Client: The target is a bacterial CGGC domain-containing protein: MKIAILVNESTMDRCTGKGCFNAFYQQIDAFKSYSPEVELLGFTHVGGDLEHKIEKMINNGVDVVHLSSCLRAKYPEYQHLAHRLAEHFKVVGYTHGSEKGKSRDSISLDKKQRKVI

The starting nanobody, numbered sequentially, is: DVQLVESGGGLVQPGGSLRLSCAYSGSTSNIYIVDWYRQAPGKERELVAGILRGLTGYADSTNYADSVKGRFTISRDSAKNTVYLQMNSLKPEDTAVYYCNADSYSGDKVYSYWGQGTQVTVSS

Backbone model:
Amino acid sequence: MKIAILVNESTMDRCTGKGCFNAFYQQIDAFKSYSPEVELLGFTHVGGDLEHKIEKMINNGVDVVHLSSCLRAKYPEYQHLAHRLAEHFKVVGYTHGSEKGKSRDSISLDKKQRKVI
Amino acid sequence: DVQLVESGGGLVQPGGSLRLSCAYSGSTSNIYIVDWYRQAPGKERELVAGILRGLTGYADSTNYADSVKGRFTISRDSAKNTVYLQMNSLKPEDTAVYYCNADSYSGDKVYSYWGQGTQVTVSS
Repeated sequence: MKIAILVNESTMDRCTGKGCFNAFYQQIDAFKSYSPEVELLGFTHVGGDLEHKIEKMINNGVDVVHLSSCLRAKYPEYQHLAHRLAEHFKVVGYTHGSEKGKSRDSISLDKKQRKVI
Repeated sequence: DVQLVESGGGLVQPGGSLRLSCAYSGSTSNIYIVDWYRQAPGKERELVAGILRGLTGYADSTNYADSVKGRFTISRDSAKNTVYLQMNSLKPEDTAVYYCNADSYSGDKVYSYWGQGTQVTVSS
């Protein structure tokens, strides 16, 4: 299982991501159901060239993208972002703490299935 | 609630072109993806093309069935709440009823909306 974490851009101004890394390495909160072999292949914010970052995650074989608990708390386009990512990945809409956020609950999306064939 | 209205279908010769429109109205703020499907007689409804509204400051994202790549182009006009399907180099196998589809999201709930469909017939 290969995963990546996206954080809010403004969060990177004032914190080191310790909450997300702690939850991942201890396999707690949003990461409690992963096997010990889980690989964290990316940790970045949602700003900049987001579409290039998505392409990199696809090419690196990411299966699941986690949206950080700070994204859920602060990012106005949280739901829209989750649906953009669900085109290619399973989306888990939090990292540390509870599935029930202070301002909104976490979104959870399977990779979007389409009948193309 | 969301309403979708397709238009622009008709009869064309092979090699011809048509432009389909899907106008959507109602509570549209949580619509991110608008898809075109088609259904030929005796066949399952299949995805033709989809467009995902880009995040603020980002371009829209599009996808196509392999059978229409290079011939069909999906686009969106946000000012008119309309999605278009430009269909070029039409073939008899493109003959179908074309449906516009959108999902609207409210919390964890998903509501799926469909238009009534528009007939496209490609025939000599």

Consultant: Every structure and binding outcome here is a prediction, with no measurement behind it.

Client: In the model, do Y32T and L55Q tighten or loosen the complex?

Consultant: They loosen it greatly, so the starting design remains our reference. The binder's Tyr32, in CDR1, lies against target Gln79, His80 and His83, while its Leu55, in CDR2, meets target Glu77, His80 and Leu81. The variant cannot be placed reliably. Shrinking one side chain and making the other polar probably undermines their grip on this helix.

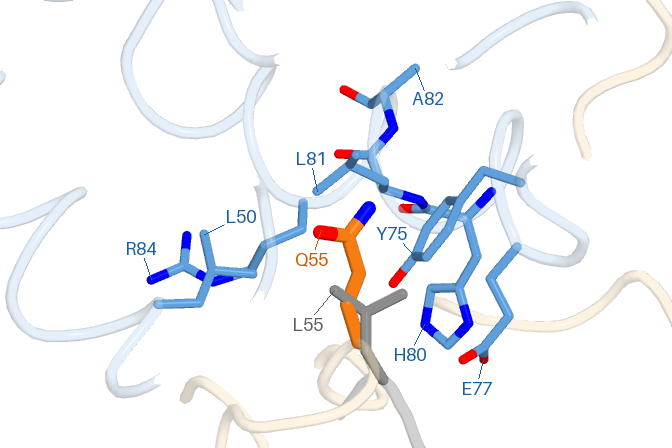
L55Q overlaid on the reference pose near target Glu77, His80 and Leu81, with the old side chain gray, the new orange and the target blue. Here and below, any dashes link polar atoms that lie close in one sampled model; the discussion ignores those that don't recur across predictions.

Client: Is predicted binding enhanced by D35P with L55N?

Consultant: No, it is sharply diminished, with no dependable pose. Proline in CDR1 cannot keep Asp35's salt bridge to target Arg114 and may distort the strand, while asparagine brings an amide toward the target's greasy Leu81. Either could be responsible.

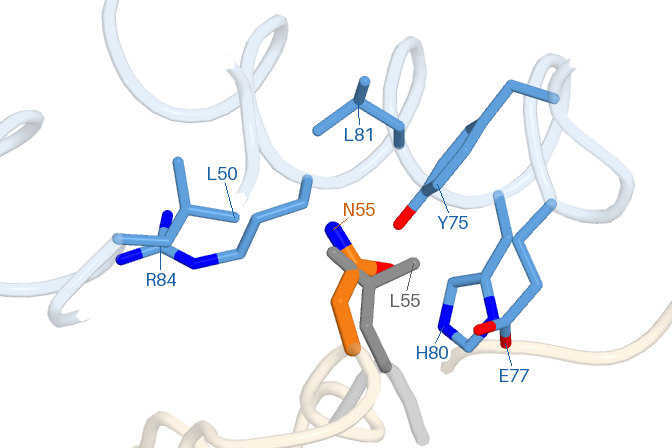
L55N overlaid on the reference pose near target Glu77, His80 and Leu81.

Client: Do R53K and K109R weaken the modelled interaction?

Consultant: No, it is essentially unaffected, and the reference stands. In CDR2, Lys53 touches target His80 and hydrogen-bonds to it through the backbone, as arginine does. Binder position 109, in CDR3, has no lasting contact with either side chain.

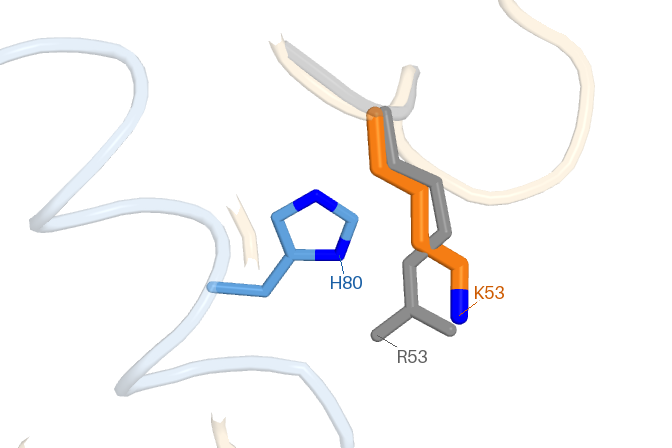
R53K beside target His80.

Client: Say whether L55F with T56S raises predicted binding.

Consultant: It doesn't; it lowers it greatly, leaving the pose uncertain. The reference's Thr56 hydrogen-bonds to target Glu77 through both backbone and side chain. Serine keeps the hydroxyl but may hold it less firmly, and phenylalanine may be too bulky for Leu55's niche.

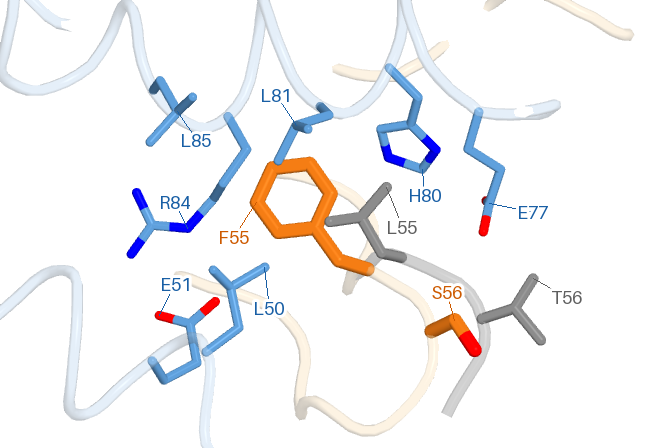
L55F and T56S overlaid on the reference pose near target Glu77, His80 and Leu81.

Client: Do Y32H and I33D tighten or loosen the computed complex?

Consultant: They loosen it. The binder's His32 reaches only target His80, giving up Gln79 and His83. Where Ile33 rests on target Lys112, Asp33 forms salt bridges with Lys112 and Arg114, but also approaches the negative Glu87, with which binder Leu52 loses contact. Repulsion and the smaller ring plausibly outweigh the gains.

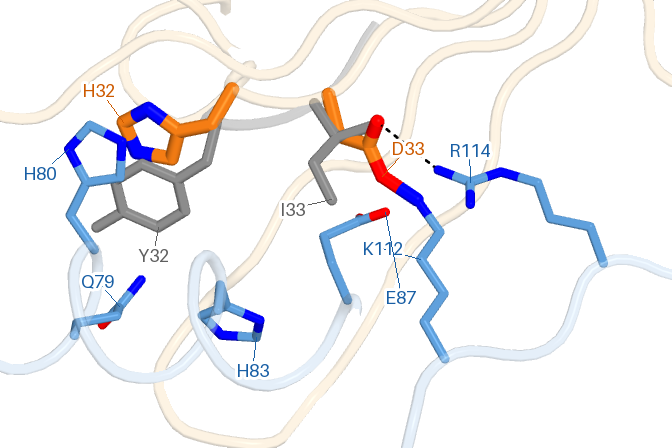
Y32H and I33D among target His80, Glu87, Lys112 and Arg114.

Client: Does Y32W with K109R enhance binding in the model?

Consultant: Yes, and this becomes the reference. The binder's Trp32 spans target His83, Glu87 and Lys112, while its Tyr105 picks up Gln79 and His80, previously covered by Tyr32. Arg109 still makes no lasting contact, so the broader ring is the likelier cause, though it isn't tested alone.

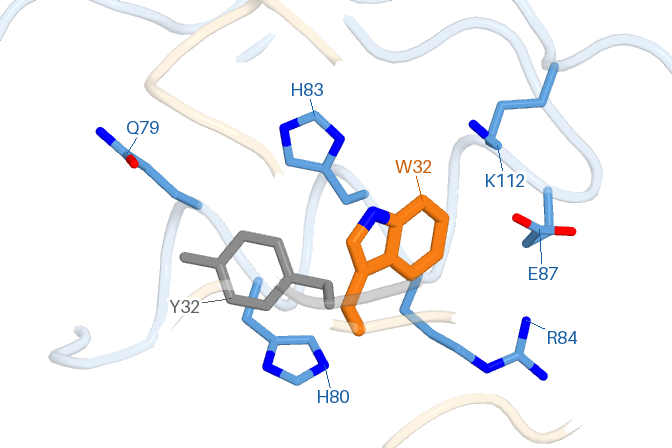
Y32W against target His83, Glu87 and Lys112.

Client: Are I33R and R53K predicted to weaken the interaction?

Consultant: No, it tightens, and both are carried forward. The binder's Arg33 trades isoleucine's contact with target Lys112 for a salt bridge to Glu87, and Trp32 now hydrogen-bonds to that glutamate. Lys53 keeps the backbone bond to target His80. Complementing Glu87 seems to outweigh placing Arg33 near the target's positive Lys115 and losing binder Asp103's bridge to Lys112.

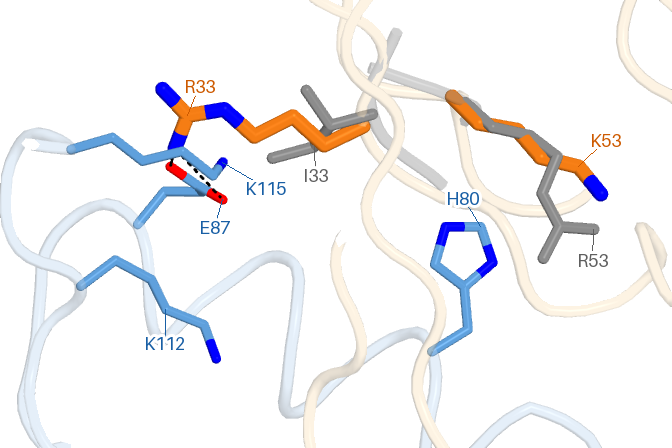
I33R and R53K with target His80, Glu87 and Lys115.

Client: Say whether L52G with L55P raises computed binding.

Consultant: It doesn't; binding falls steeply and no convincing pose emerges. The binder's Leu52 lies along target Arg84 and Glu87, whose side chains offer nonpolar stems beneath their charged tips. Glycine removes that cover, and proline at 55 probably reshapes CDR2.

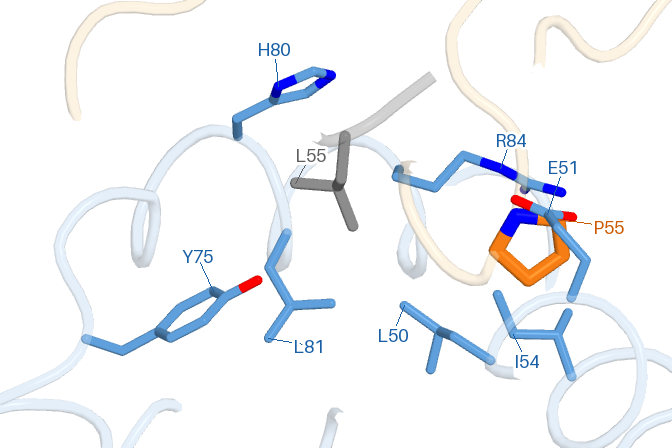
L55P overlaid on the reference pose near target His80 and Leu81.

Client: Do G54Q and Y105H tighten or loosen the predicted complex?

Consultant: They loosen it greatly, and the binder's placement becomes unreliable. Its Gly54 only grazes target His80, but may permit a CDR2 turn that glutamine resists. In CDR3, histidine offers less surface than Tyr105 for covering target Gln79, His80 and His83.

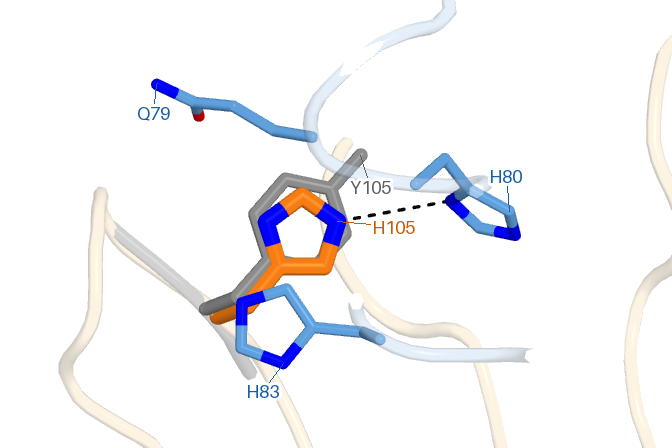
Y105H near target Gln79, His80 and His83.

Client: Is modelled binding enhanced by D103Q with D108N?

Consultant: No, it is diminished. Neutralizing the binder's Asp103 removes its salt bridge, now with target Lys115, and Trp32 loses its hydrogen bond to target Glu87. Binder Asn108 keeps touching target Ile107 and adds a bond to the target's Ser108 backbone, but the gains apparently fall short.

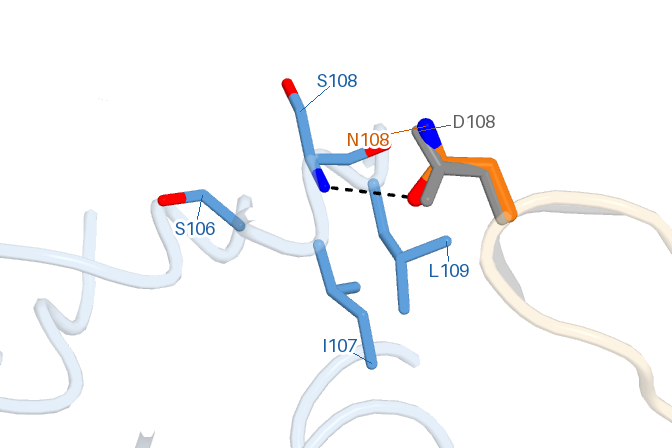
D108N beside target Ile107 and Ser108.

Client: Do G57K and Y58L weaken the interaction in the model?

Consultant: No, it tightens, giving a new reference. In CDR2, Lys57 forms a salt bridge with target Glu9, where glycine has no steady partner. Leu58 gives up tyrosine's hydrogen bond to the target's Gly48 backbone, but extends its contact from Leu50 to Glu51, Ile54 and Arg84. A branched, nonpolar side chain seems to suit this partly greasy patch, though either mutation could drive the gain.

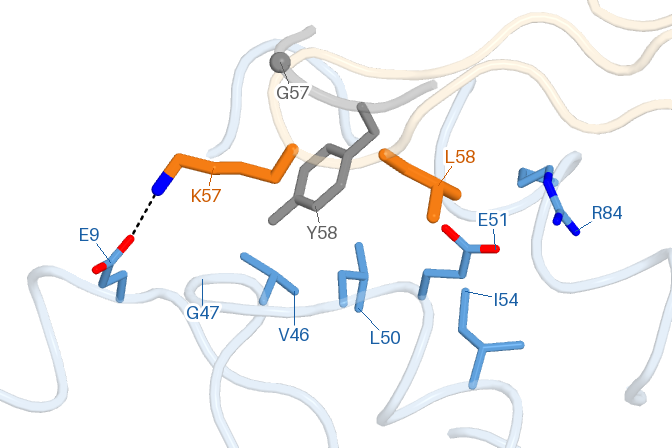
G57K and Y58L with target Glu9, Leu50, Glu51, Ile54 and Arg84.

Client: Say whether W32Y with Y105H raises predicted binding.

Consultant: It doesn't; it lowers it greatly. The binder's Tyr32 gains a hydrogen bond to target Lys112 but loses tryptophan's hold on His80 and Glu87. His105 touches the same residues as tyrosine. Farther away, binder Lys57 parts from target Glu9, and Leu58 from Glu51 and Ile54, suggesting that smaller rings unsettle the whole fit.

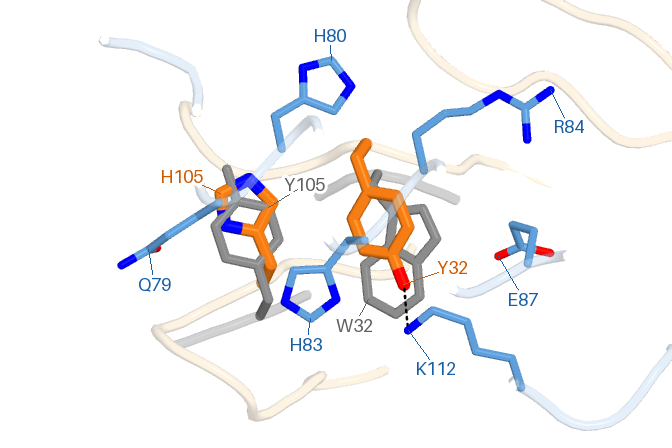
W32Y and Y105H near target His80, His83, Glu87 and Lys112.

Client: Do L52E and L55M tighten or loosen the modelled complex?

Consultant: They loosen it greatly, with no trustworthy pose. The binder's Glu52 could pair with target Arg84, but would also bring negative charge toward Glu87. Methionine keeps position 55 nonpolar, yet may fit less snugly against target Leu81 without leucine's branching.

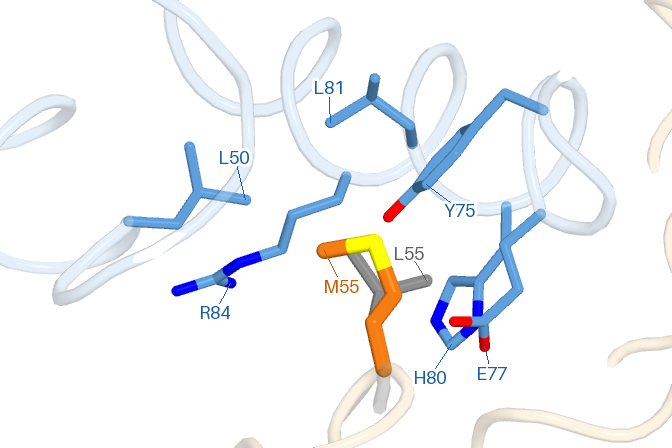
L55M near target Glu77, His80 and Leu81.

Client: Is computed binding enhanced by G107Y with R109W?

Consultant: No, it is diminished. In CDR3, Tyr107 retains glycine's backbone bonds to target Gln79 and His83 and adds contact with Gln79, while Trp109 only brushes His83, as arginine does. Elsewhere, binder Lys57 loses target Glu9 and framework Arg45 loses target Ile117. The added bulk may shift the binder.

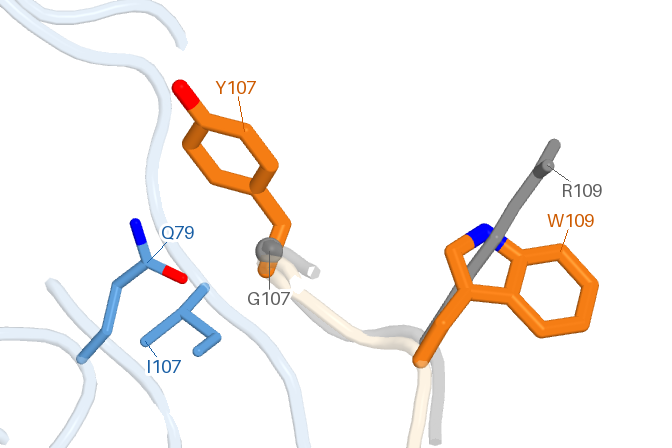
G107Y and R109W with target Gln79 and Ile107.

Client: Do K57F and Y105K weaken the predicted interaction?

Consultant: Yes, severely, and the pose is unresolved. Phenylalanine cannot make the binder's salt bridge to target Glu9, and lysine replaces a flat ring with a flexible, charged chain beside target His80 and His83. Both losses could matter.

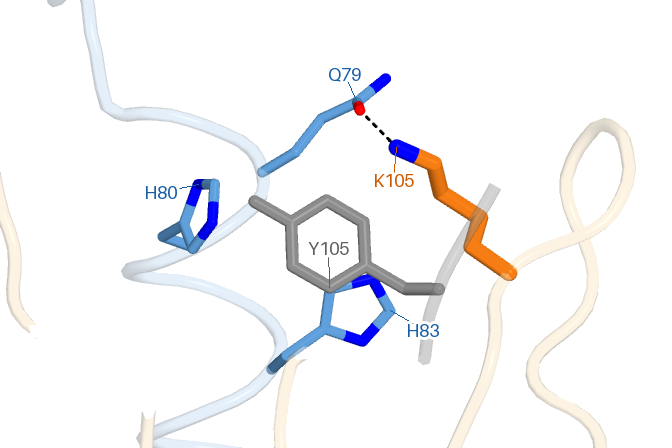
Y105K near target Gln79, His80 and His83.

Client: Say whether V34L with V110T raises binding in the model.

Consultant: It does, and both enter the reference. Binder position 34, in CDR1, has no steady target contact before or after, and Thr110, in CDR3, only skims target His83 and Lys112, like valine. Binder Lys53 even loses some contact with target His80. The contacts don't explain this gain.

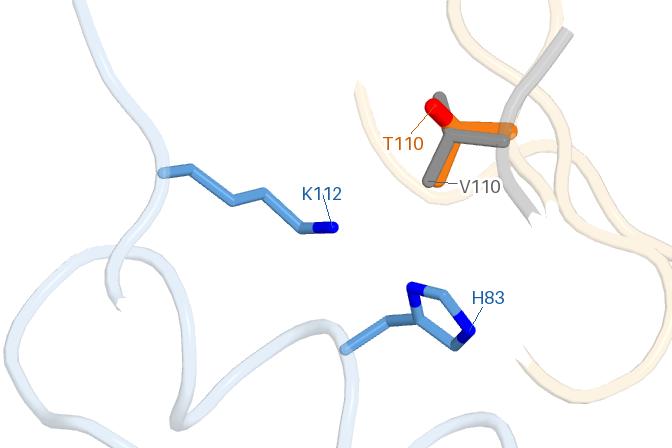
V110T near target His83 and Lys112.

Client: Do W32Y and L58Y tighten or loosen the computed complex?

Consultant: They loosen it. The binder's Tyr32 again bonds to target Lys112 at the expense of His80 and Glu87. Its Tyr58 hydrogen-bonds to the target backbone at Val46 and Gly48, but abandons Glu51, Ile54 and Arg84. The new bonds seem a poor exchange for that coverage.

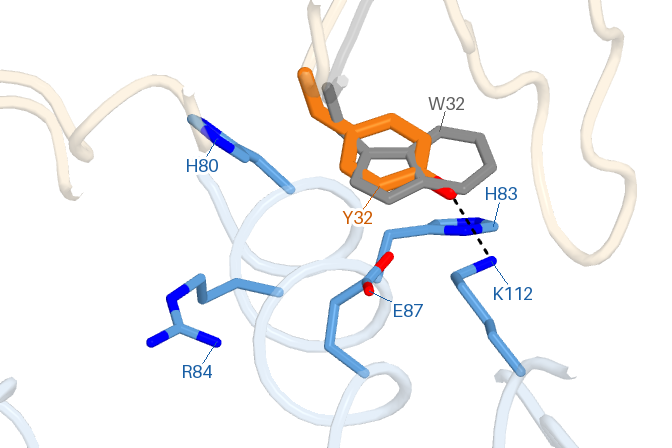
W32Y near target His80, His83, Glu87 and Lys112.

Client: Is predicted binding enhanced by L52I with N101S?

Consultant: No, it is diminished. The binder's Ile52 still meets target Arg84 and Glu87, and Ser101, in CDR3, keeps asparagine's hydrogen bond to target Lys115. Binder Leu58 loses target Glu51 while Tyr37 gains Lys115, which leaves the decline largely unexplained.

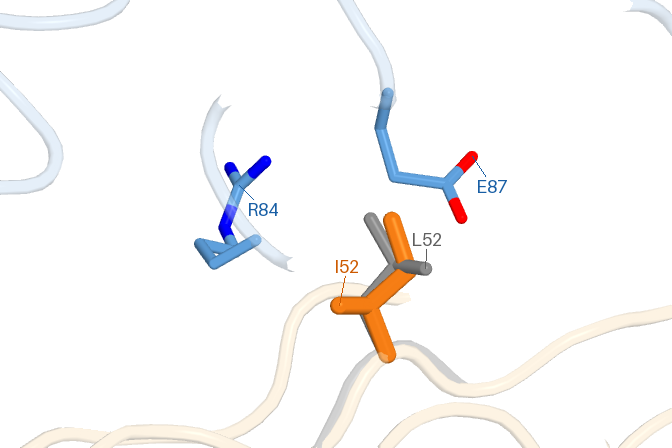
L52I against target Arg84 and Glu87.

Client: Which design is best overall?

Consultant: The reference carrying Y32W, I33R, V34L, R53K, G57K, Y58L, K109R and V110T. It has a confidently modelled interface and is predicted to bind far better than the start.

Its sequence is: DVQLVESGGGLVQPGGSLRLSCAYSGSTSNIWRLDWYRQAPGKERELVAGILKGLTKLADSTNYADSVKGRFTISRDSAKNTVYLQMNSLKPEDTAVYYCNADSYSGDRTYSYWGQGTQVTVSS

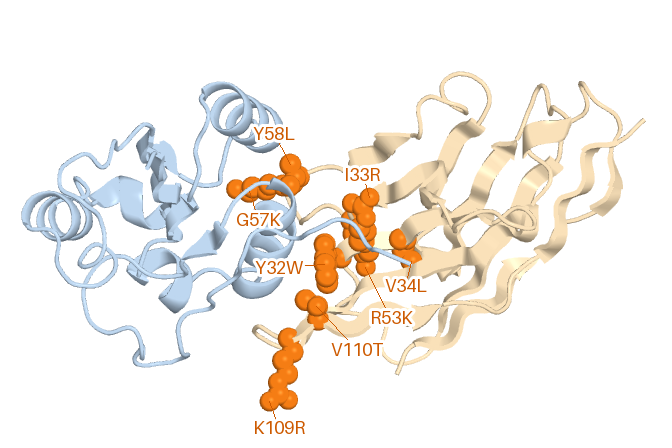
The final complex, with the target pale blue, the binder pale orange and the mutated side chains as orange spheres.

Client: What does this target want from a binder?

Consultant: The predictions favor close coverage of the target helix around His80, His83 and Arg84. On the binder, that means broad aromatics, Trp32 and Tyr105, together with Leu52 and Leu55, while Leu58 covers target Leu50 and Ile54. Matching charges surround this core: binder Arg33 with target Glu87, Lys57 with Glu9, and Asp103 with Lys115. Binder Thr56 hydrogen-bonds to target Glu77, while binder positions 53 and 107 bond through their backbones, and 53 accepts lysine or arginine.

The predictions disfavor smaller side chains at binder positions 32 and 105, acids near target Glu87, and extra bulk around binder 107 and 109. Every variant replacing Leu55 loses a reliable pose, so it is safest kept. Because all mutations come in pairs, these preferences for individual positions remain inferences.